# Side-chain swaps in a minibinder against a pectinesterase inhibitor domain

Target, a pectinesterase inhibitor domain-containing protein from rosids: MTSFLPLVTLVCLLFYFAQANDQDNNIVHGSCKRAADGDPNISYEFCVACFEADRMSQPANVEDLALISINLTISNATKVSSCISKLLQNKTLDHFARDCLTTCLELYSDAYSTLRGVVDDLGSRDYYKANVDVSAAMDAAVTCEDGFKEREGLVSPLTKENDMFFQLNAISLAFIKMLH

Starting minibinder, 63 residues: DRRKIKEKILKKMEKRLNRLHKYAKKSKNPKVKERYEKRFLNLYEEYQKFRKFVRRYIKRERR

Computed backbone of the complex, before any changes:
């Protein structure tokens, strides 16, 4: 081993440490850590995964994170609505299950409209109204899921979708709280 | 304009309260009914605080 080879190895290690530290300190990881520490309903890993899945986004601050998280939540509401509409195409649905799914579709339609208004709230820096509106949208997941629990033994077909939508709203609330 | 926004928020909260009350009345499952009732009471407390704030805001605006 010449002194040349150990030096190159050291420089490579220092370069890797610098890159690892930059990754660990980026705004997504730091803000997701704060969000998860402040709300037991938020998974740090889920929060980070949401922003890393959208590789085109490069948030510079918490305002960017709040807006990106709202847009993800709007997109998710659309996906849940599509899922519900597909389930409603099953003509052999029990009458109770059909009523639950119809109610869920209405709740997610209302949540979608509400969340679109939050984009304007954030642009106007009206964080109180944004907080109220995101909380209202969050109710859609809880109410949809609770409707299925009315009948003992009935397994909700939307538990995963409701849990994801709930957590996305919780993440959005956490970021909006950091802004005011 | 700002008063109008606050009144719209109150109406949204009232709509949510009415929905929770309706579901609580309709529920035949005691655990689900209790969940609706708890959610109603929590929102009602927030609603009363905000309604109080809006009343003070309107009183100041008249000056």
């Amino acid at each position: 081993m010449t002194s040349f080879l150990p030096l190159v190895t050291l420089v490579c290690l220092l370069f890797y440490f610098a890159q690892a530290n930059d990754q660990d300190n980026n705004i997504v990881h730091g803000s997701c850590k704060r969000a998860a520490d402040g709300d037991p309903n938020i998974s740090y890993e889920f929060c980070v995964a949401c922003f890393e899945a959208d590789r085109m986004s490069q948030p510079a601050n918490v305002e960017d994170l709040a807006l990106i998280s709202i847009n993800l939540t709007i997109s998710n509401a659309t996906k849940v609505s599509s899922c519900i509409s597909k389930l409603l195409q099953n003509k052999t649905l029990d009458h109770f299950a059909r009523d639950c799914l119809t109610t869920c579709l209405e709740l997610y339609s209302d949540a979608y409209s509400t969340l679109r208004g939050v984009v304007d709230d954030l642009g106007s820096r009206d964080y109180y109204k944004a907080n109220v509106d995101v909380s209202a949208a969050m109710d859609a997941a809880v109410t949809c899921e609770d409707g299925f629990k009315e009948r003992e033994g009935l397994v909700s077909p939307l538990t995963k979708e409701n849990d994801m939508f709930f957590q996305l709203n919780a993440i959005s609330l956490a970021f909006i709280k950091m802004l005011h | 304009d700002r008063r109008k926004i606050k009144e719209k928020i109150l109406k949204k909260m009232e709509k949510r309260l009415n929905r929770l009350h309706k579901y609580a009345k309709k529920s035949k499952n005691p655990k689900v009914k209790e969940r609706y009732e708890k959610r109603f009471l929590n929102l009602y407390e927030e609603y009363q605080k905000f309604r109080k704030f809006v009343r003070r805001y309107i009183k100041r605006e008249r000056r």

The site is mostly helical and rich in acidic residues, including the target's Asp110, Asp133, Asp139, Asp146 and Glu150. Tyr128, Val132 and Ala136 offer nonpolar surface, while Lys129 and Lys149 carry positive charge. The binder meets this site with two helices and their connecting loop.

All structures and binding effects here are computed predictions, and none is a measurement. Each mutant is made from and compared with the incumbent, the best design so far, which is initially the starting sequence.

## 1. K28W+F50N

The binder's loop residue Lys28 hydrogen-bonds through its backbone to the target's Glu150, and Phe50 in helix 2 rests against the target's Tyr128. The swaps leave predicted affinity about as it is, and neither is kept. Trp28 retains the backbone bond and adds packing against Glu150, while Asn50 both touches and hydrogen-bonds to Tyr128. The preserved contacts may explain the tolerance, although opposing effects could also cancel.

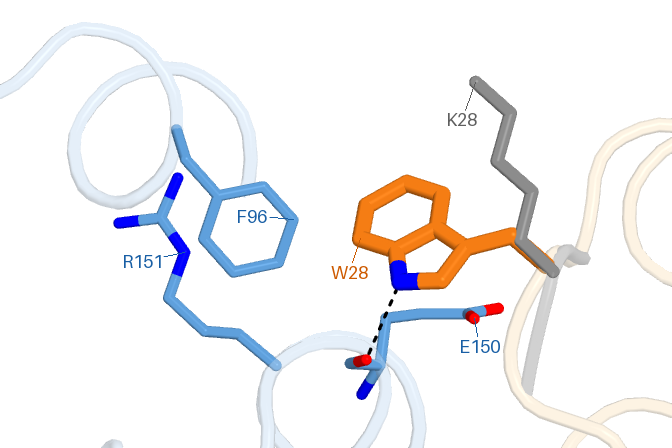
K28W is shown near the target's Phe96, Glu150 and Arg151, with the old side chain gray, the new one orange and target residues blue. Dashes in these pictures mark polar contacts in a single prediction; only those that persist from model to model count as bonds in the text.

## 2. R16K+Y36L

Arg16 in binder helix 1 lies against the target's Ser135 and Ala136 and forms a salt bridge with Asp139; Tyr36 in helix 2 contacts the target's Asp146. What this mutant does to predicted binding is reduce it sharply. No reliable bound arrangement emerges. Lysine keeps the charge but lacks arginine's reach and broad hydrogen-bonding group, and leucine lacks tyrosine's ring and hydroxyl. Either change could be responsible.

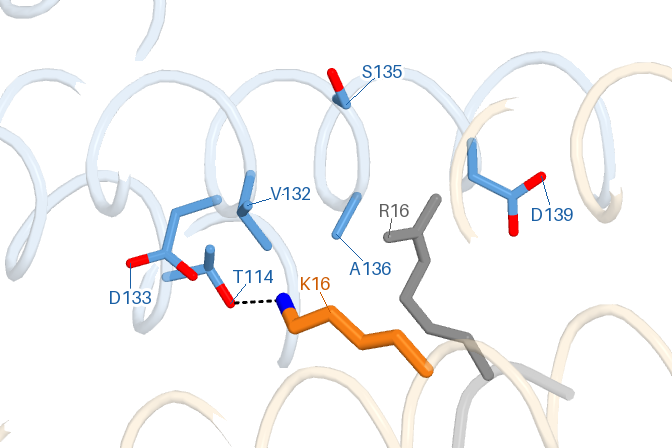
R16K is shown with the target's Ser135, Ala136 and Asp139.

## 3. S27D+R39E

The binder's loop residue Ser27 hydrogen-bonds to the target's Glu150. Arg39 in helix 2 touches the target's Val142, hydrogen-bonds to Thr143 and pairs with Asp146. The mutant's predicted affinity sinks far below the incumbent's, and its placement is uncertain. Both swaps put negative charge where a target carboxylate was the partner, so repulsion is a likely cause.

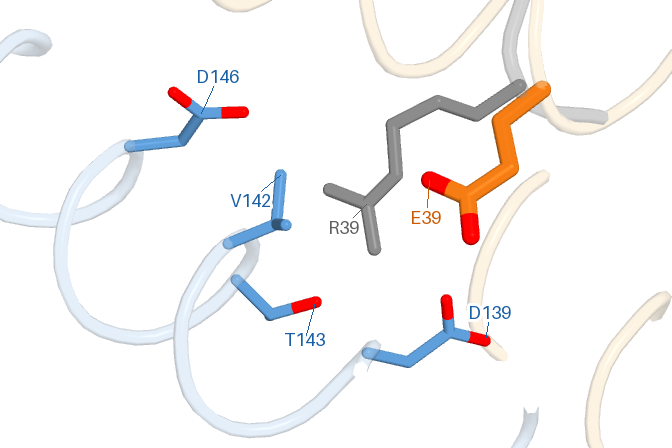
R39E, with the mutant overlaid on the earlier design's pose, is shown beside the target's Val142, Thr143 and Asp146.

## 4. K12Y

Lys12 in binder helix 1 forms a salt bridge with the target's Asp133 but also sits near the like-charged Lys129. Bearing this swap, the binder is predicted to bind less strongly. Tyr12 instead packs against and hydrogen-bonds to the target's Thr114. That contact, even with the repulsion relieved, apparently does not repay the loss of Asp133.

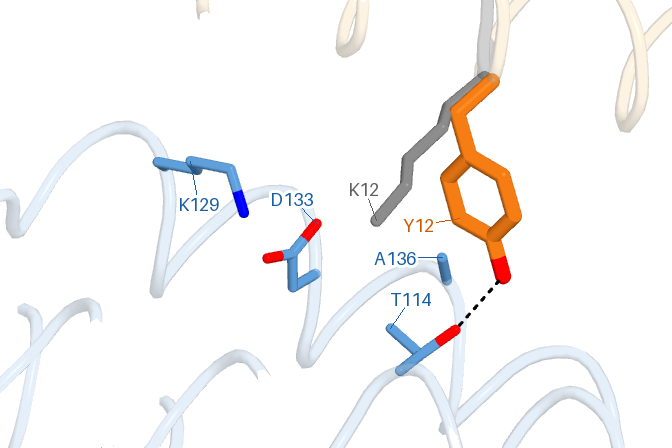
K12Y is shown among the target's Thr114, Lys129, Asp133 and Ala136.

## 5. K28Y+Y36L

The binder's Lys28 makes its backbone bond to the target's Glu150, and Tyr36 lies against the target's Asp146. The pair greatly weakens predicted affinity and yields no dependable pose. Mutant 1 tolerates an aromatic residue at position 28, and Y36L also appears in mutant 2, so suspicion falls on the leucine, though it is never tested alone.

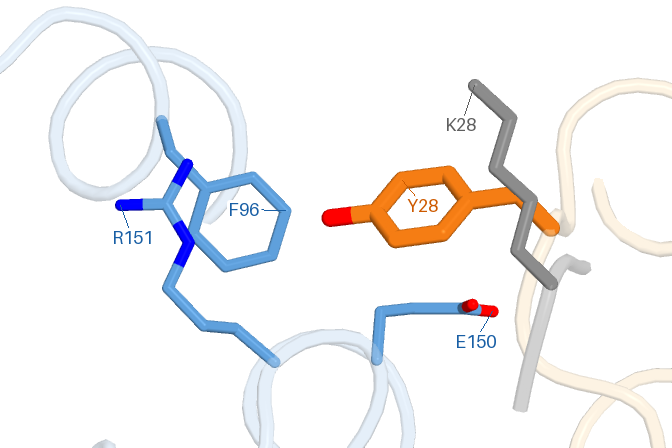
K28Y is shown near the target's Phe96, Glu150 and Arg151.

## 6. Y23F+R35I

Tyr23 in binder helix 1 rests on the target's Thr143. Arg35 in helix 2 packs against and forms a salt bridge with the target's Asp146, close to the like-charged Lys149. The effect on computed binding is a large reduction, with no well-defined complex. Isoleucine cannot pair with Asp146 and phenylalanine lacks a hydroxyl, so the loss of either polar group may matter.

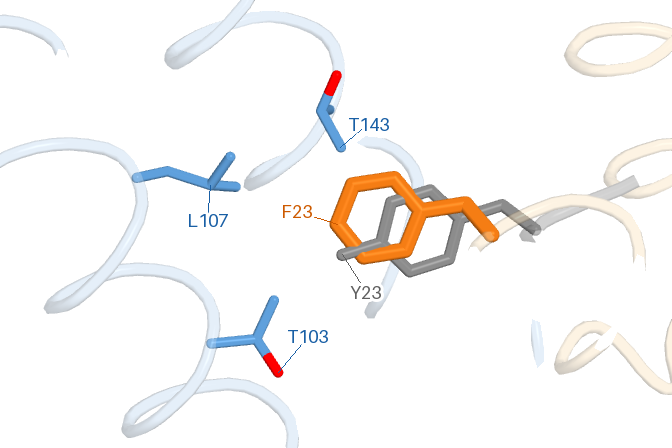
Y23F is shown with the target's Thr103, Leu107 and Thr143.

## 7. K26Q+V32T

Lys26 in binder helix 1 only grazes the target's Glu150, while Val32 in helix 2 nestles against Lys149 and Glu150. Predicted affinity falls below the incumbent's. Gln26 remains marginal, and Thr32 trades the packing for a hydrogen bond to the backbone of Lys149. This suggests that position 32 prefers a nonpolar side chain, although the charge lost at position 26 could contribute.

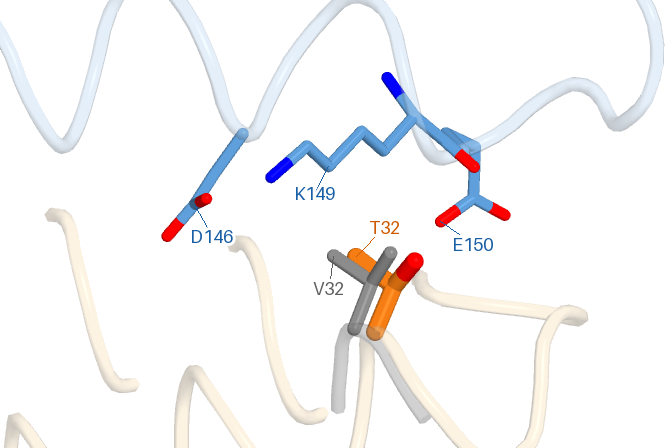
V32T is shown beside the target's Asp146, Lys149 and Glu150.

## 8. V32I

The binder's Val32, which contacts the target's Lys149 and Glu150, gains one carbon. With this swap the binder is predicted to bind more strongly, and the mutant becomes the incumbent. Ile32 keeps both partners and also reaches Asp146, against which the binder's Tyr36 no longer packs. The larger side chain probably fits better against the hydrocarbon portions of these charged residues.

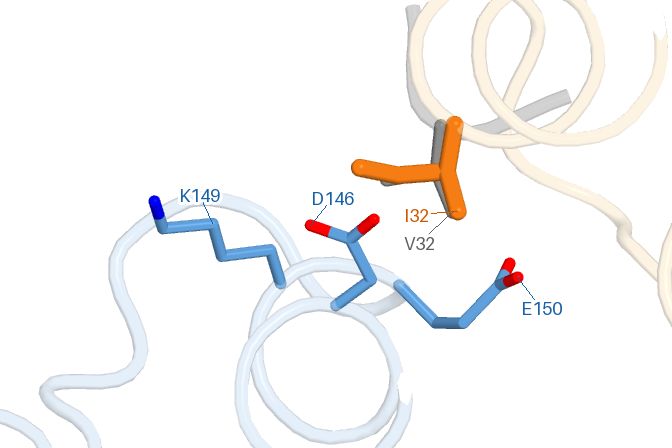
V32I is shown against the target's Asp146, Lys149 and Glu150.

## 9. F50Y

This swap adds a hydroxyl to the binder's Phe50, which lies against the target's Tyr128. It leaves predicted affinity essentially unchanged, and the incumbent stands. Tyr50 makes the same ring contact, and its hydroxyl appears to add little.

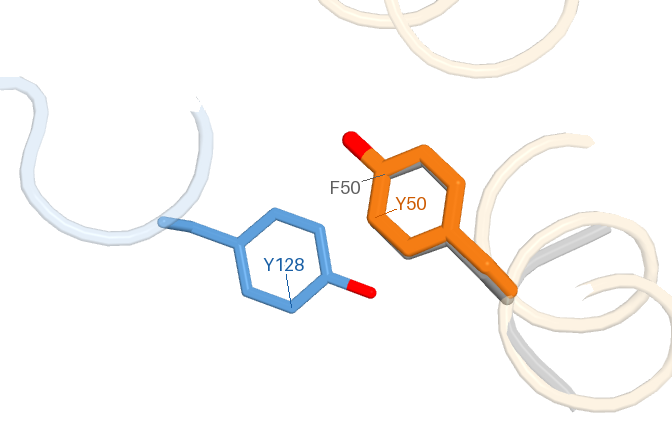
F50Y is shown next to the target's Tyr128.

## 10. Y23A+F50V

The binder's Tyr23 and Phe50 rest on the target's Thr143 and Tyr128, respectively. Shrinking both reduces predicted binding severely. Ala23 has no stable partner, and Val50 hardly reaches Tyr128. The binder's Ile9 also loses the target's Tyr128 and Val132, and its Lys12 loses Asp133. Despite some new contacts elsewhere, removing the rings seems to unseat helix 1.

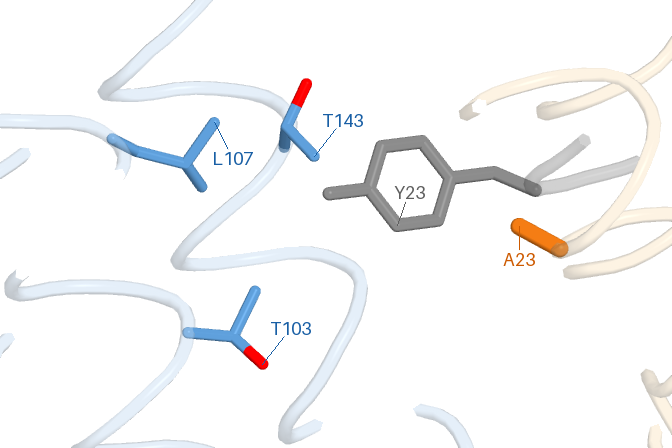
Y23A is shown with the target's Thr103, Leu107 and Thr143.

## 11. K8E+F50Y

Lys8 in binder helix 1 has no persistent target contact, and Phe50 lies against the target's Tyr128. Predicted affinity rises above the incumbent's, and both swaps are carried forward. Tyr50 keeps the ring contact, while Glu8 just brushes the target's Lys129. Because F50Y alone is neutral, the gain probably comes from K8E. So faint a contact explains little, but negative charge should suit the neighborhood of Lys129.

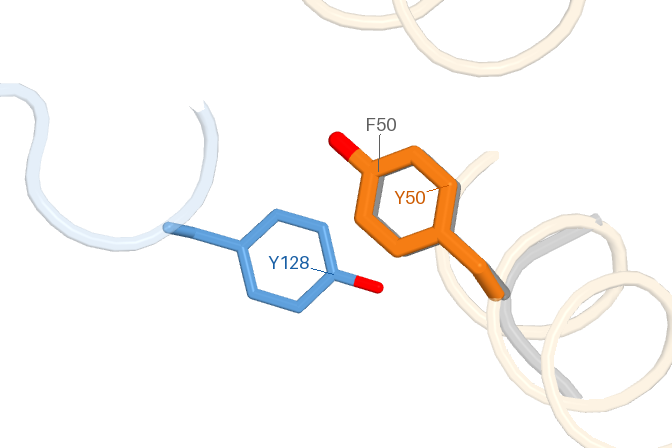
F50Y is shown beside the target's Tyr128.

## 12. I9M+R35S

Ile9 in binder helix 1 packs against the target's Tyr128, Lys129 and Val132, and Arg35 pairs with the target's Asp146. Bearing these swaps, the binder is expected to bind far less strongly. Met9 loses Tyr128, as does the binder's Met13, and Ser35 offers Asp146 a hydrogen bond in place of the salt bridge. Poorer packing and weaker charge pairing are both plausible causes.

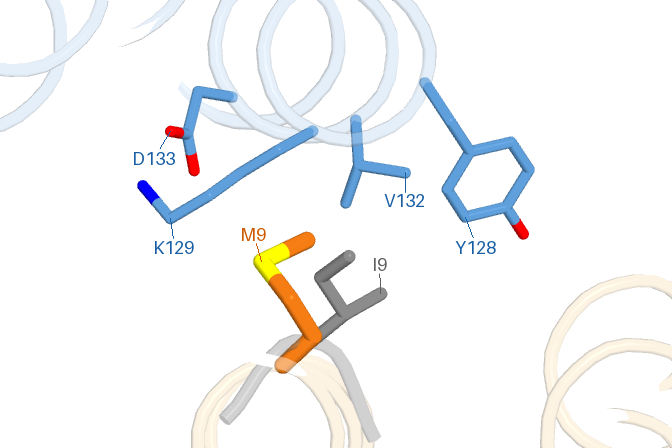
I9M is shown with the target's Tyr128, Lys129, Val132 and Asp133.

## 13. S27R+Y50F

The binder's Ser27 hydrogen-bonds to the target's Glu150, and Tyr50 touches the target's Tyr128. The swaps weaken predicted affinity greatly. Phe50 keeps its contact, but Arg27 merely leans on Glu150, and the binder's Asn29 loses its hydrogen bonds to the backbone of the target's Lys149 and Glu150. Given mutant 9, S27R is the likelier cause: its bulk may disturb the loop despite its complementary charge.

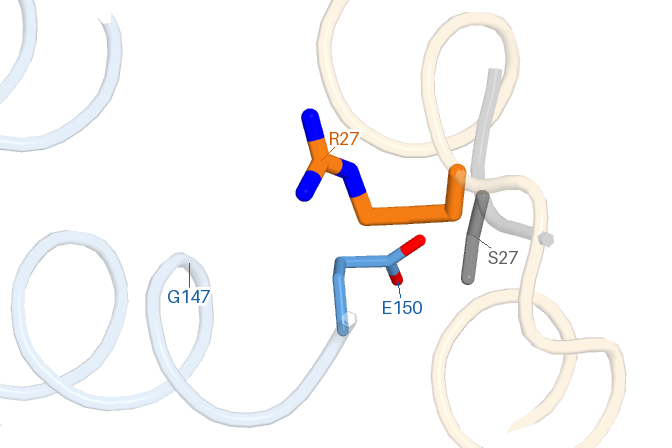
S27R is shown near the target's Gly147 and Glu150.

## 14. R35K+Y36F

The binder's Arg35 packs against and pairs with the target's Asp146, while Tyr36 now only skims Thr143, Asp146, Gly147 and Glu150. These conservative swaps reduce computed binding sharply. Lys35 keeps the salt bridge but loses the packing and sits near the target's Lys149. Phe36 settles against Thr143 and Asp146, and the binder's Ile32 loses Glu150. Side-chain shape or the tyrosine hydroxyl may matter here beyond charge alone.

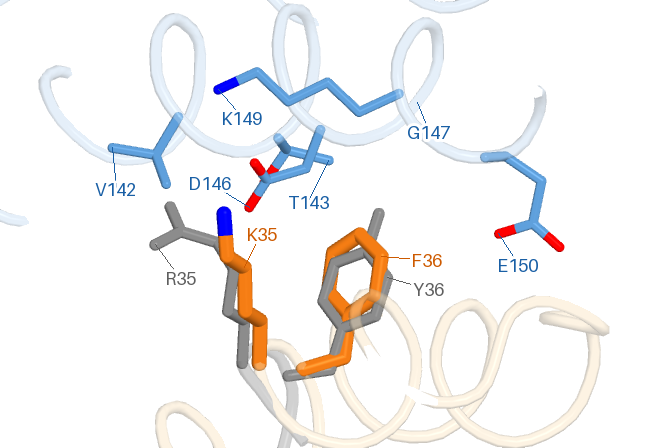
R35K and Y36F are shown with the target's Thr143, Asp146, Lys149 and Glu150.

## 15. I9M+R35Q

The binder's Ile9 sits against the target's Tyr128, Lys129 and Val132, and Arg35 engages the target's Asp146. Predicted affinity drops far below the incumbent's. Met9 again misses Tyr128, and Gln35 scarcely reaches Asp146. As in mutant 12, the methionine accompanies a lost salt bridge, so the two effects cannot be separated.

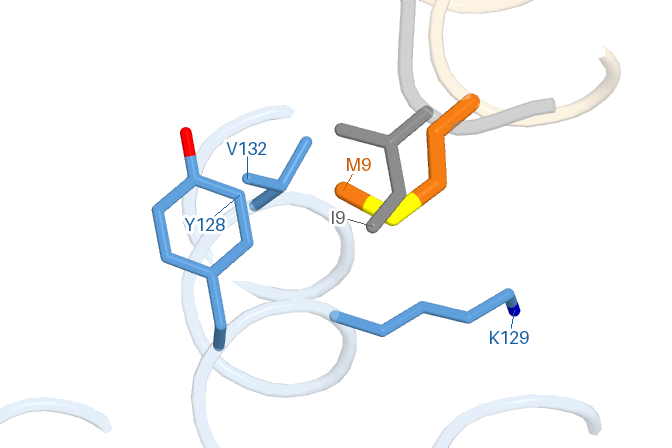
I9M is shown beside the target's Tyr128, Lys129 and Val132.

## 16. Y50F

This swap removes the hydroxyl from the binder's Tyr50, which contacts the target's Tyr128. The mutant is predicted to bind with about the same strength, so Tyr50 stays. Phe50 packs against the same ring. The result supports attributing the gain in mutant 11 to K8E and the loss in mutant 13 to S27R.

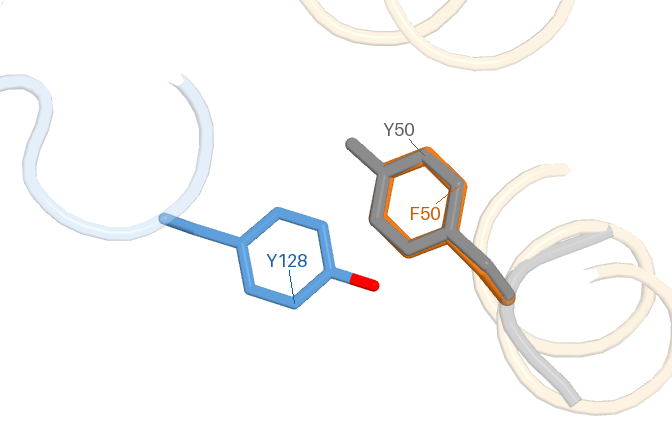
Y50F is shown next to the target's Tyr128.

## 17. E8W+R16K

The binder's Glu8 lightly touches the target's Lys129, and Arg16 contacts the target's Ser135, Ala136 and Asp139. The pair weakens predicted affinity severely, leaving no trustworthy pose. Both mutants containing R16K behave this way, which hints that lysine cannot replace this arginine. However, E8W also removes an apparently useful charge.

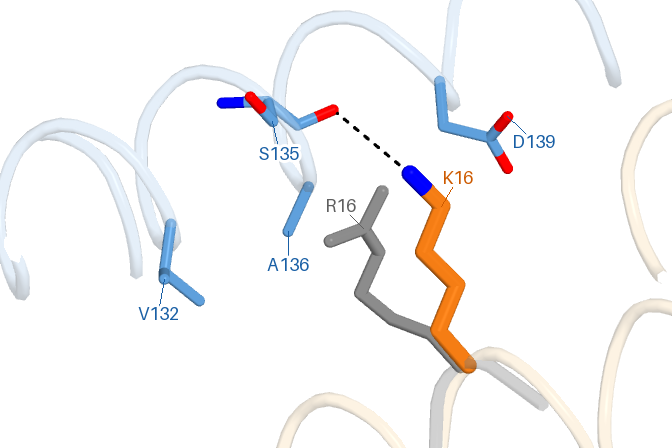
R16K is shown with the target's Val132, Ser135, Ala136 and Asp139.

## 18. K12Q+K28T

The binder's Lys12 pairs with the target's Asp133 while lying near Lys129, and Lys28 bonds through its backbone to the target's Glu150. What this mutant does to predicted binding is improve it, and it becomes the incumbent. Gln12 hydrogen-bonds to Asp133 and packs against Val132 and Ala136, while Thr28 preserves the backbone bond. The binder's Ile5, Met13 and Lys15 also gain contacts with the target's Lys129, Val132 and Asp110, respectively. Glutamine may help by relieving repulsion while, unlike tyrosine, retaining Asp133, but neither swap is isolated.

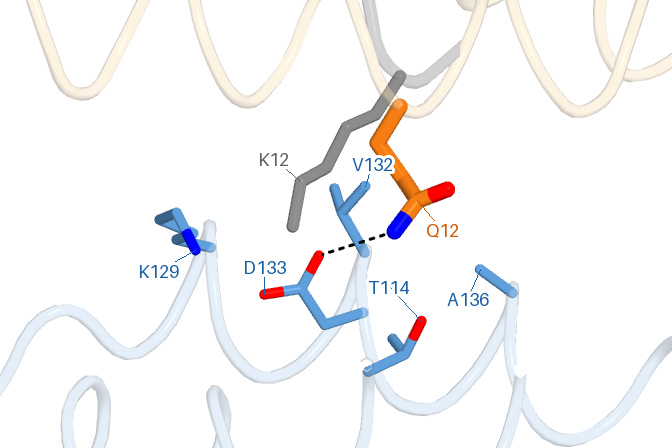
K12Q is shown among the target's Lys129, Val132, Asp133 and Ala136.

## Final design and what the predictions favor

The best design overall carries K8E+K12Q+K28T+V32I+F50Y: DRRKIKEEILKQMEKRLNRLHKYAKKSTNPKIKERYEKRFLNLYEEYQKYRKFVRRYIKRERR

Its predicted binding is far better than that of the starting design, and its interface is modelled with confidence.

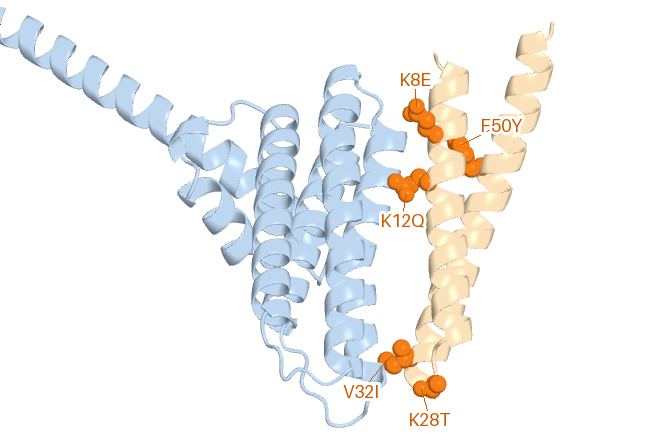
The final complex is shown with the target pale blue, the binder pale orange and the side chains that differ from the start as orange spheres.

The predictions favor arginines along the target's acidic face: binder Arg16 toward Asp139, Arg35 toward Asp146, and Arg39 toward both. Every mutant replacing one fares far worse, even with lysine, although each also carries a second swap. The binder's Lys15 and Arg19, which are never varied, pair with the target's Asp110.

Near the target's Lys129, less positive charge is favored. Binder Glu8 forms a salt bridge with it in the final model, and neutral Gln12 keeps hold of Asp133.

Packing is best served by isoleucine at binder position 32, and the predictions support retaining Ile9, Tyr23 and Tyr36. Phenylalanine and tyrosine serve about equally at position 50. In the binder's loop, Ser27 and Asn29 supply hydrogen bonds around the target's Glu150, while position 28 bonds through its backbone and accepts varied side chains.

The predictions argue against acidic residues facing the target's Asp146 and Glu150, arginine at binder position 27, tyrosine at 12, threonine at 32, and shrinking the rings at 23 and 50 together.